Interviewer: The target is a bacterial DUF192 domain-containing protein, possibly just one domain of it, and the binder is an antibody Fv.

Target: MSRAERVFGPGPHTLTCDGRAVAPVAVAETSATRGKGLSGTDRVEGALWITRCPSVHMVGMRYPIDVAVVDRDGVVLLVKTIKPWTGGTWFRRHASATVEAPAGAMASWGVVPGSRLAVDRSRAHASGEDR

Starting Fv: VH: QVQLVQSGAEVKKPGASVKVSCKASGYTLINDLIHWVRQAPGQRLEWMGDIYMAAKTKGYNQKFKGRVTITRDTSASTAYMELSSLRSEDTAVYYCARDEDWTGLSWGQGTLVTVSS VL: DIVMTQSPLSLPVTPGEPASISCRSRQSLLDSNGNTYLAWYLQKPGQSPQLLIYKASNRASGVPDRFSGSGSGTDFTLKISRVEAEDVGVYYCFQDMGDTLTFGGGTKLEIK

The predicted pose of the binder on its target:
Amino acid sequence: MSRAERVFGPGPHTLTCDGRAVAPVAVAETSATRGKGLSGTDRVEGALWITRCPSVHMVGMRYPIDVAVVDRDGVVLLVKTIKPWTGGTWFRRHASATVEAPAGAMASWGVVPGSRLAVDRSRAHASGEDR
Amino acid sequence: QVQLVQSGAEVKKPGASVKVSCKASGYTLINDLIHWVRQAPGQRLEWMGDIYMAAKTKGYNQKFKGRVTITRDTSASTAYMELSSLRSEDTAVYYCARDEDWTGLSWGQGTLVTVSS
Amino acid sequence: DIVMTQSPLSLPVTPGEPASISCRSRQSLLDSNGNTYLAWYLQKPGQSPQLLIYKASNRASGVPDRFSGSGSGTDFTLKISRVEAEDVGVYYCFQDMGDTLTFGGGTKLEIK
Repeated sequence: MSRAERVFGPGPHTLTCDGRAVAPVAVAETSATRGKGLSGTDRVEGALWITRCPSVHMVGMRYPIDVAVVDRDGVVLLVKTIKPWTGGTWFRRHASATVEAPAGAMASWGVVPGSRLAVDRSRAHASGEDR
Repeated sequence: QVQLVQSGAEVKKPGASVKVSCKASGYTLINDLIHWVRQAPGQRLEWMGDIYMAAKTKGYNQKFKGRVTITRDTSASTAYMELSSLRSEDTAVYYCARDEDWTGLSWGQGTLVTVSS
Repeated sequence: DIVMTQSPLSLPVTPGEPASISCRSRQSLLDSNGNTYLAWYLQKPGQSPQLLIYKASNRASGVPDRFSGSGSGTDFTLKISRVEAEDVGVYYCFQDMGDTLTFGGGTKLEIK
């Protein structure tokens, strides 16, 4: 008997990169959801946008992720793949939010420093399920 | 590996402007944050502002608001700092410094700017 | 701006003797992840600053182990276990936690 896999997402909104839709996205806006992030999960579907989060650490994480750190306009300052229980994207000057995704996802979406990421709330994914 | 090479010394009159360049060699500055710092004779180091090379995101020390402009040319791996409306107290060595990995700053060689009548 | 205060301003030292430089910040330099945003630089006469210590206690590559940094929060110390002639110059503490990056006033180390 296997234990249940805990999957984060997919979120109800759309992540765009330079206006192009690339993935579903959830947004962490409360202190509880911002603090929890992806901890306690076994993988992530889509992306997690953490507001007012200039940095991240990997305490409580079980799998590698891709991280993009963005300024207040959604412009990517840093993209990095980070492993569990190792260094994260520490404080970066001018950072506003952090976007977390499956390892390799940022490259597949064409996300590089200078890309503009945004959350498009006008479309629901998966028949309007909220996540 | 990465060396920051700055433009040469300048002598300017009050009221003029100066533009100092800072070129990185040996590496593309994709994730780098470039700082500008000056040091007047006998004084402490003073931060002027910074810019992300790829993202163009920048910040300024409010002390220099309206007089300093920081720019960059990513294809040339070069950052620029322009200081306008120069005064004699702007006589200083101007440094660029690279901040990539949170292990402190790597400094250029400095550019002496002398402002005299 | 986070004010950085160094002492002493001038530090004459006999070669082979220890030296200690103090730096105090008006605000804590410790973030919620346990990182301390304090560095020490040495500026030798006629040169650019060079990194000695980052994150309060980590020696930069190539820095001799006679240099050590300690402290947390607001009080920091740079120690040189045995001063050598090549150590002369001005030592600066530096913080990069605040919106404006600030340096201490410097400590000039001299051989007496």

What is the site like?

Designer: It combines strand residues, including D71 and L77 to K80, with loops bearing S55 to H57, T89 to H94, and P113. Nothing here is measured: all structures and effects on binding are a model's predictions. Binder residues carry HC or LC for heavy or light chain, numbered sequentially along each; unprefixed residues are the target's.

Interviewer: What does the trial of HC N31Q show?

Designer: The design is more likely to bind, by the model. Asparagine lies against L78 and hydrogen-bonds through its backbone to R92. Glutamine does the same, but also touches P113 and hydrogen-bonds to the V79 backbone. Its extra methylene probably brings the amide within reach of that strand. This becomes the parent sequence, the best so far and the basis for comparison.

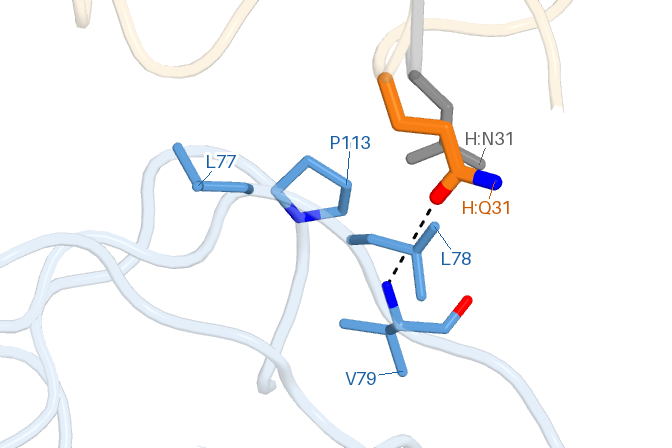
HC N31Q beside L77, L78, V79 and P113, with the old side chain gray, the new one orange and target residues blue. Throughout, dashed lines are the polar contacts of just the one model drawn; the text follows the consensus of the predictions, so the two can differ.

Interviewer: And LC D99N?

Designer: Predicted binding is about the same, so the parent sequence stays. Both residues hydrogen-bond to R93 through their backbone, which may explain why removing the charge matters little.

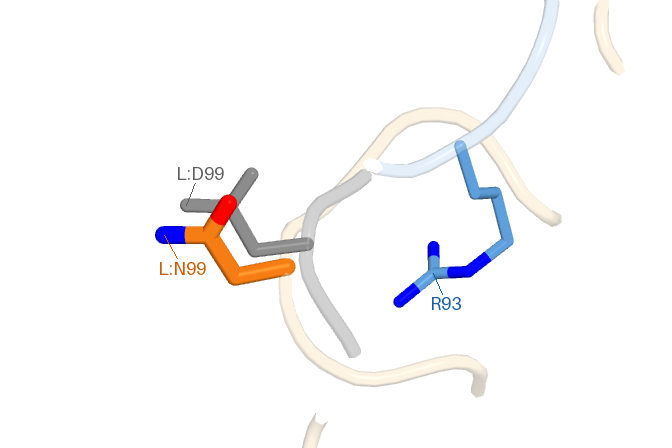
LC D99N with target residue R93.

Interviewer: What about LC D99E+L101V?

Designer: By the model, this pair is more likely to bind, and it is carried forward. LC E99 retains the backbone bond to R93, and LC V101 rests against that arginine as leucine did. The gains lie elsewhere: LC N33 meets H57, and the LC D96 backbone bonds to R93. The light chain may be settling differently, though this trial alone cannot say which replacement matters.

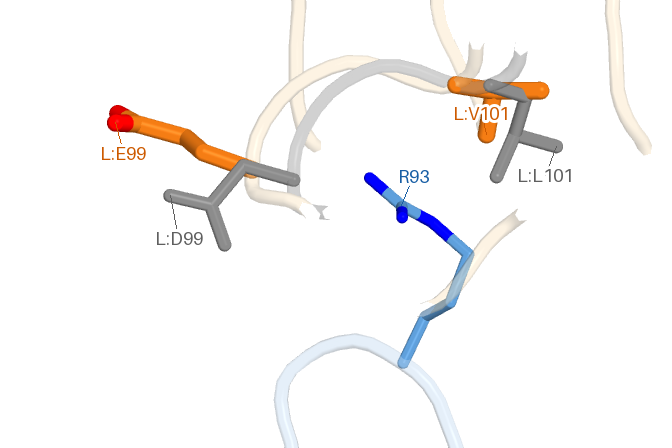
LC D99E+L101V with target residue R93.

Interviewer: What happens with LC V101L, keeping the glutamate?

Designer: Binding becomes less likely in the model, so valine stays. Leucine still touches R93, but the LC D96 bond to R93 disappears, as does a hydrogen bond from LC Y37 to the F91 backbone. This isolates valine's benefit. I infer that the shorter side chain lets its neighbours approach the target loop.

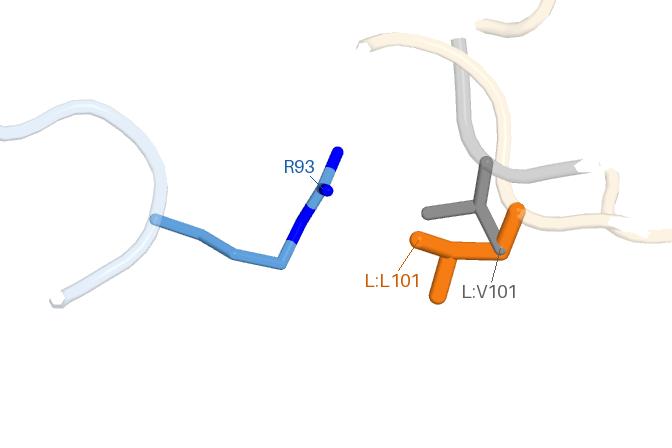
LC V101L with target residue R93.

Interviewer: How does HC Y52Q fare?

Designer: It is far less likely to bind, by the model, and is dropped. Tyrosine lies against L77, R92, R93 and H94 and hydrogen-bonds to the R93 backbone. With glutamine, the complex has no reliable predicted arrangement. A flexible amide can form hydrogen bonds, but probably cannot replace a broad ring bridging strand and loop.

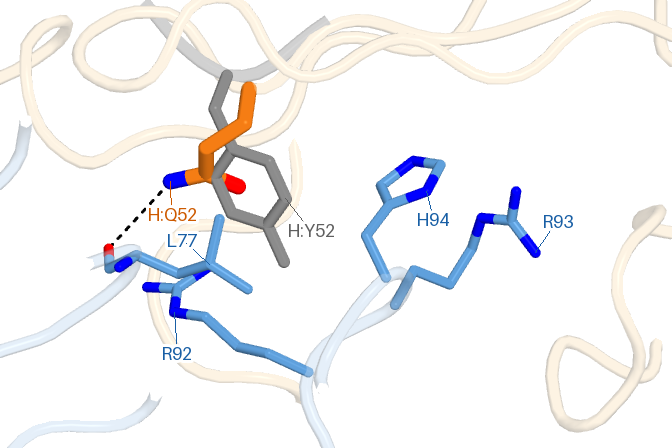
HC Y52Q with target residues L77, R92, R93 and H94.

Interviewer: And HC D50P+Y52H together with LC N33A?

Designer: The model rates this far less likely to bind, and the parent sequence stands. HC D50 forms a salt bridge with R93 and a hydrogen bond to H94, while LC N33 hydrogen-bonds to S55 and H57. Proline and alanine lack those polar groups, and histidine is smaller than the bridging tyrosine. No dependable docking emerges, so I cannot apportion the blame.

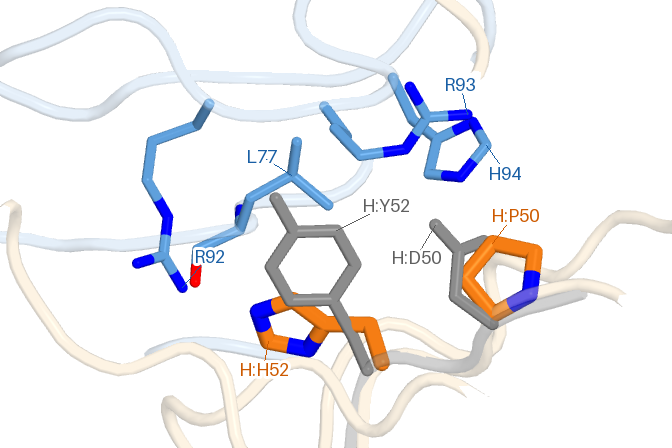
HC D50P+Y52H laid onto the earlier design's pose, with L77, R92, R93 and H94.

Interviewer: What comes of HC I30L+Q31Y+D101N?

Designer: Predicted binding is much less likely, and the set is discarded. In the parent sequence, HC I30 touches P113, HC Q31 bonds to the V79 backbone, and HC D101 only grazes K80, W90 and R92. The variant cannot be placed with confidence. Tyrosine may crowd the strand, or losing an acid near basic residues may hurt, but neither effect is isolated.

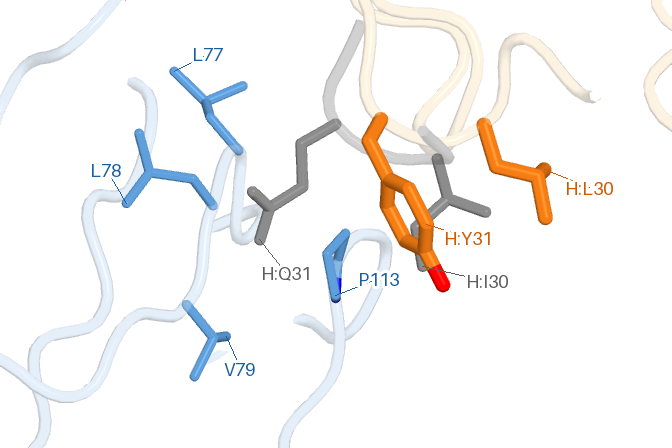
HC I30L+Q31Y laid onto the earlier design's pose, with L77, L78, V79 and P113.

Interviewer: How about HC A54G with LC N33D+G98D?

Designer: This combination is far less likely to bind, by the model, and is not kept. Beforehand, HC A54 touches P113, LC N33 bonds to S55 and H57, and the LC G98 backbone bonds to R93. Afterwards the binder's position is uncertain. Aspartate lacks asparagine's side-chain hydrogen-bond donor, and replacing glycine could strain the loop; either explanation is tentative.

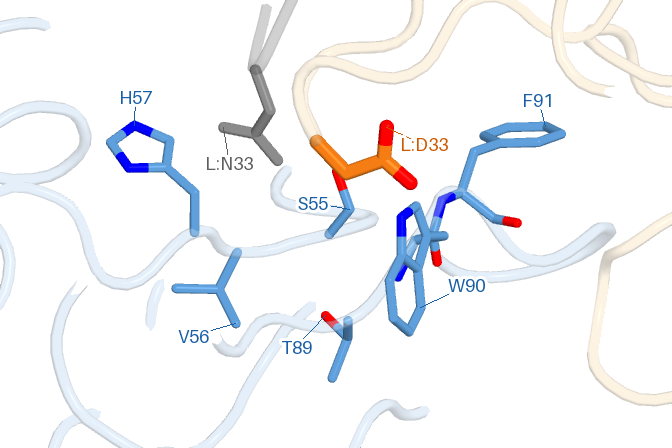
LC N33D laid onto the earlier design's pose, with S55, V56, H57, T89, W90 and F91.

Interviewer: What does HC Q31D do?

Designer: It makes the design less likely to bind in the model, so glutamine remains. Aspartate keeps the backbone bond to R92 and touches P113, but loses L78 and the V79 hydrogen bond, despite a new contact between LC N33 and T89. Like the original asparagine, it seems too short to reach the V79 backbone.

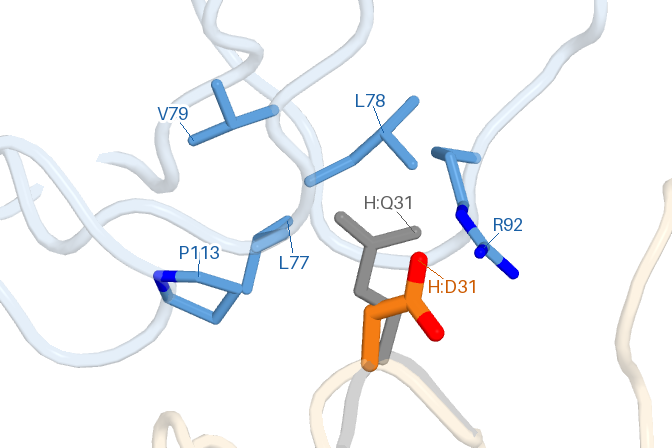
HC Q31D with target residues L77, L78, V79, R92 and P113.

Interviewer: And HC I30L+W102Q with LC D96P?

Designer: The result is more likely to bind, by the model, and becomes the parent sequence. HC L30 touches P113 as isoleucine did. HC W102 lay against W90, F91 and R92; glutamine keeps only W90, but adds a hydrogen bond to it. LC P96 preserves the backbone bond to R93 and brings its nonpolar ring against F91. The light chain may thus cover aromatic surface the heavy chain gives up, though no single replacement can take the credit.

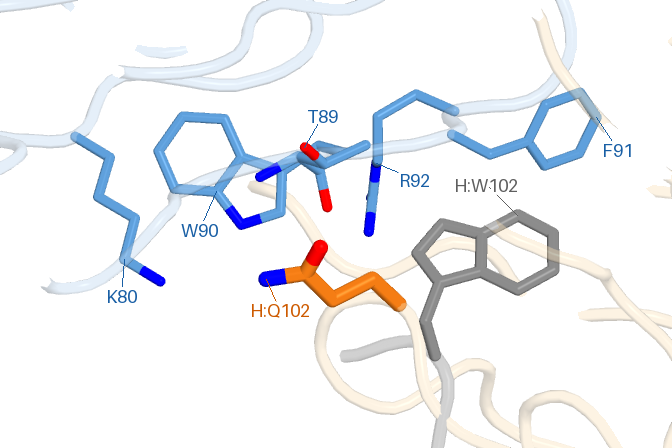
HC W102Q with target residues K80, T89, W90, F91 and R92.

Interviewer: What about HC A54G alone?

Designer: The modelled chance of binding hardly moves, and alanine stays. Its methyl group rests on P113, whereas glycine only brushes P113 and G114. That contact seems dispensable, which suggests the light-chain replacements were the trouble in the earlier combination, although the parent sequence has since changed.

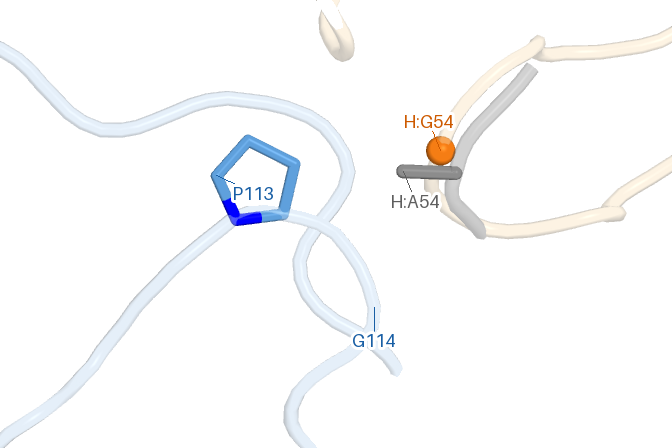
HC A54G with target residues P113 and G114.

Interviewer: And HC T28N+A54G with LC L30V?

Designer: The model finds this about as likely to bind, so nothing is carried forward. HC position 28 and LC position 30 make no lasting target contact before or after. HC G54 just skims G114, and LC N33 no longer rests against H57. These peripheral changes appear tolerated.

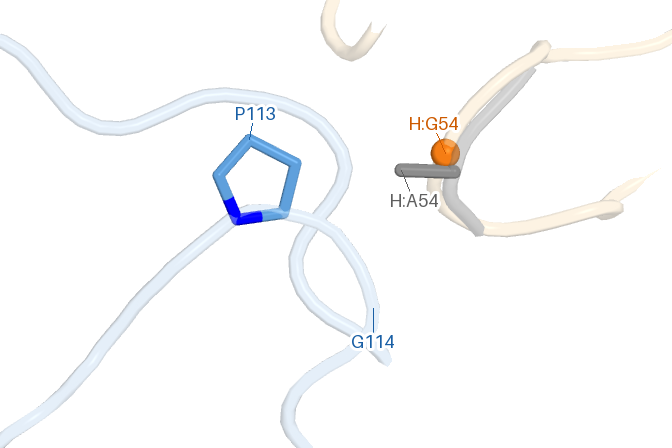
HC A54G with target residues P113 and G114.

Interviewer: What is the effect of LC M97L?

Designer: The predicted likelihood of binding is essentially unchanged, and methionine remains. Both side chains lie against F91, whose ring seems to accept either similarly sized hydrophobic partner.

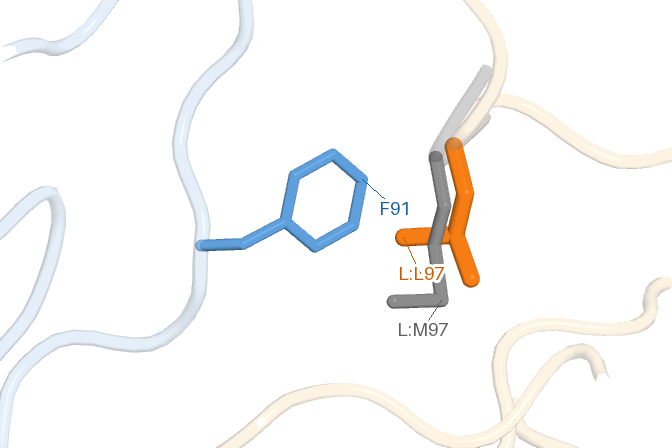
LC M97L with target residue F91.

Interviewer: How does HC L30A+A55L turn out?

Designer: By the model, it is less likely to bind, and it is set aside. HC A30 loses hold of P113, while HC L55 reaches that proline and keeps alanine's contact with L77. However, HC Q31 loses L78 and its V79 bond, and HC Y52 no longer lies against H94. Shifting bulk between these positions may displace the heavy-chain loops, but either replacement could be responsible.

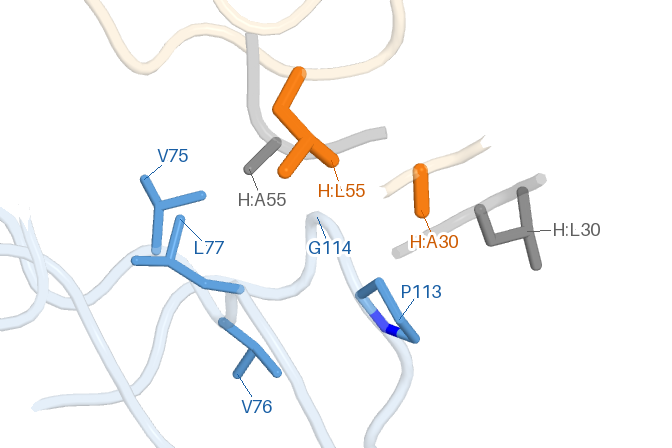
HC L30A+A55L with target residues V75, V76, L77, P113 and G114.

Interviewer: Which design is best overall?

Designer: The one carrying HC I30L+N31Q+W102Q and LC D96P+D99E+L101V. By the model, it is far more likely to bind than the starting Fv, and its interface is confidently predicted.

Final Fv: VH: QVQLVQSGAEVKKPGASVKVSCKASGYTLLQDLIHWVRQAPGQRLEWMGDIYMAAKTKGYNQKFKGRVTITRDTSASTAYMELSSLRSEDTAVYYCARDEDQTGLSWGQGTLVTVSS VL: DIVMTQSPLSLPVTPGEPASISCRSRQSLLDSNGNTYLAWYLQKPGQSPQLLIYKASNRASGVPDRFSGSGSGTDFTLKISRVEAEDVGVYYCFQPMGETVTFGGGTKLEIK

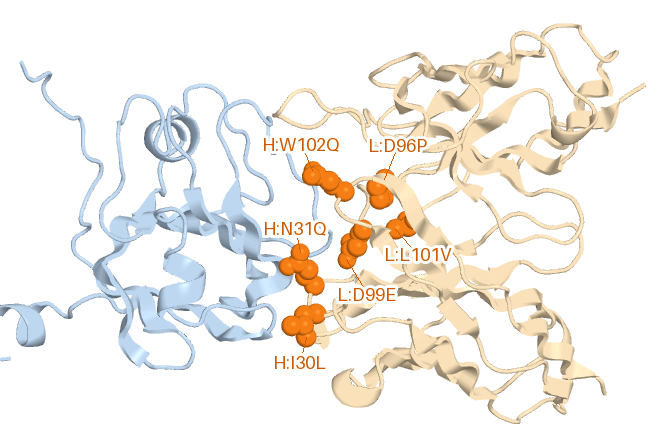
The whole final complex, with the target pale blue, the binder pale orange and side chains that differ from the start as orange spheres.

Interviewer: So what does this target want from a binder?

Designer: The predictions favor surrounding R93 with an acid at HC 50, tyrosine at HC 52, compact valine at LC 101, and backbone hydrogen bonds from LC 96, 98 and 99. Along the strands, they favor glutamine at HC 31 for reaching V79. The best design also pairs HC T57 with D71 and HC D101 with K80, the latter as a salt bridge.

F91 takes hydrophobic partners in LC Y37, P96 and M97, while amides at HC 102 and LC 33 hydrogen-bond to W90 and S55. There is latitude at HC 54, LC 97 and LC 99.

The predictions argue against shortening HC 31, trading the HC 52 ring for glutamine, or restoring leucine at LC 101. They also suggest caution with altering HC D50, LC N33 or LC G98, or enlarging HC A55 while shrinking HC L30, though that evidence comes only from combined replacements.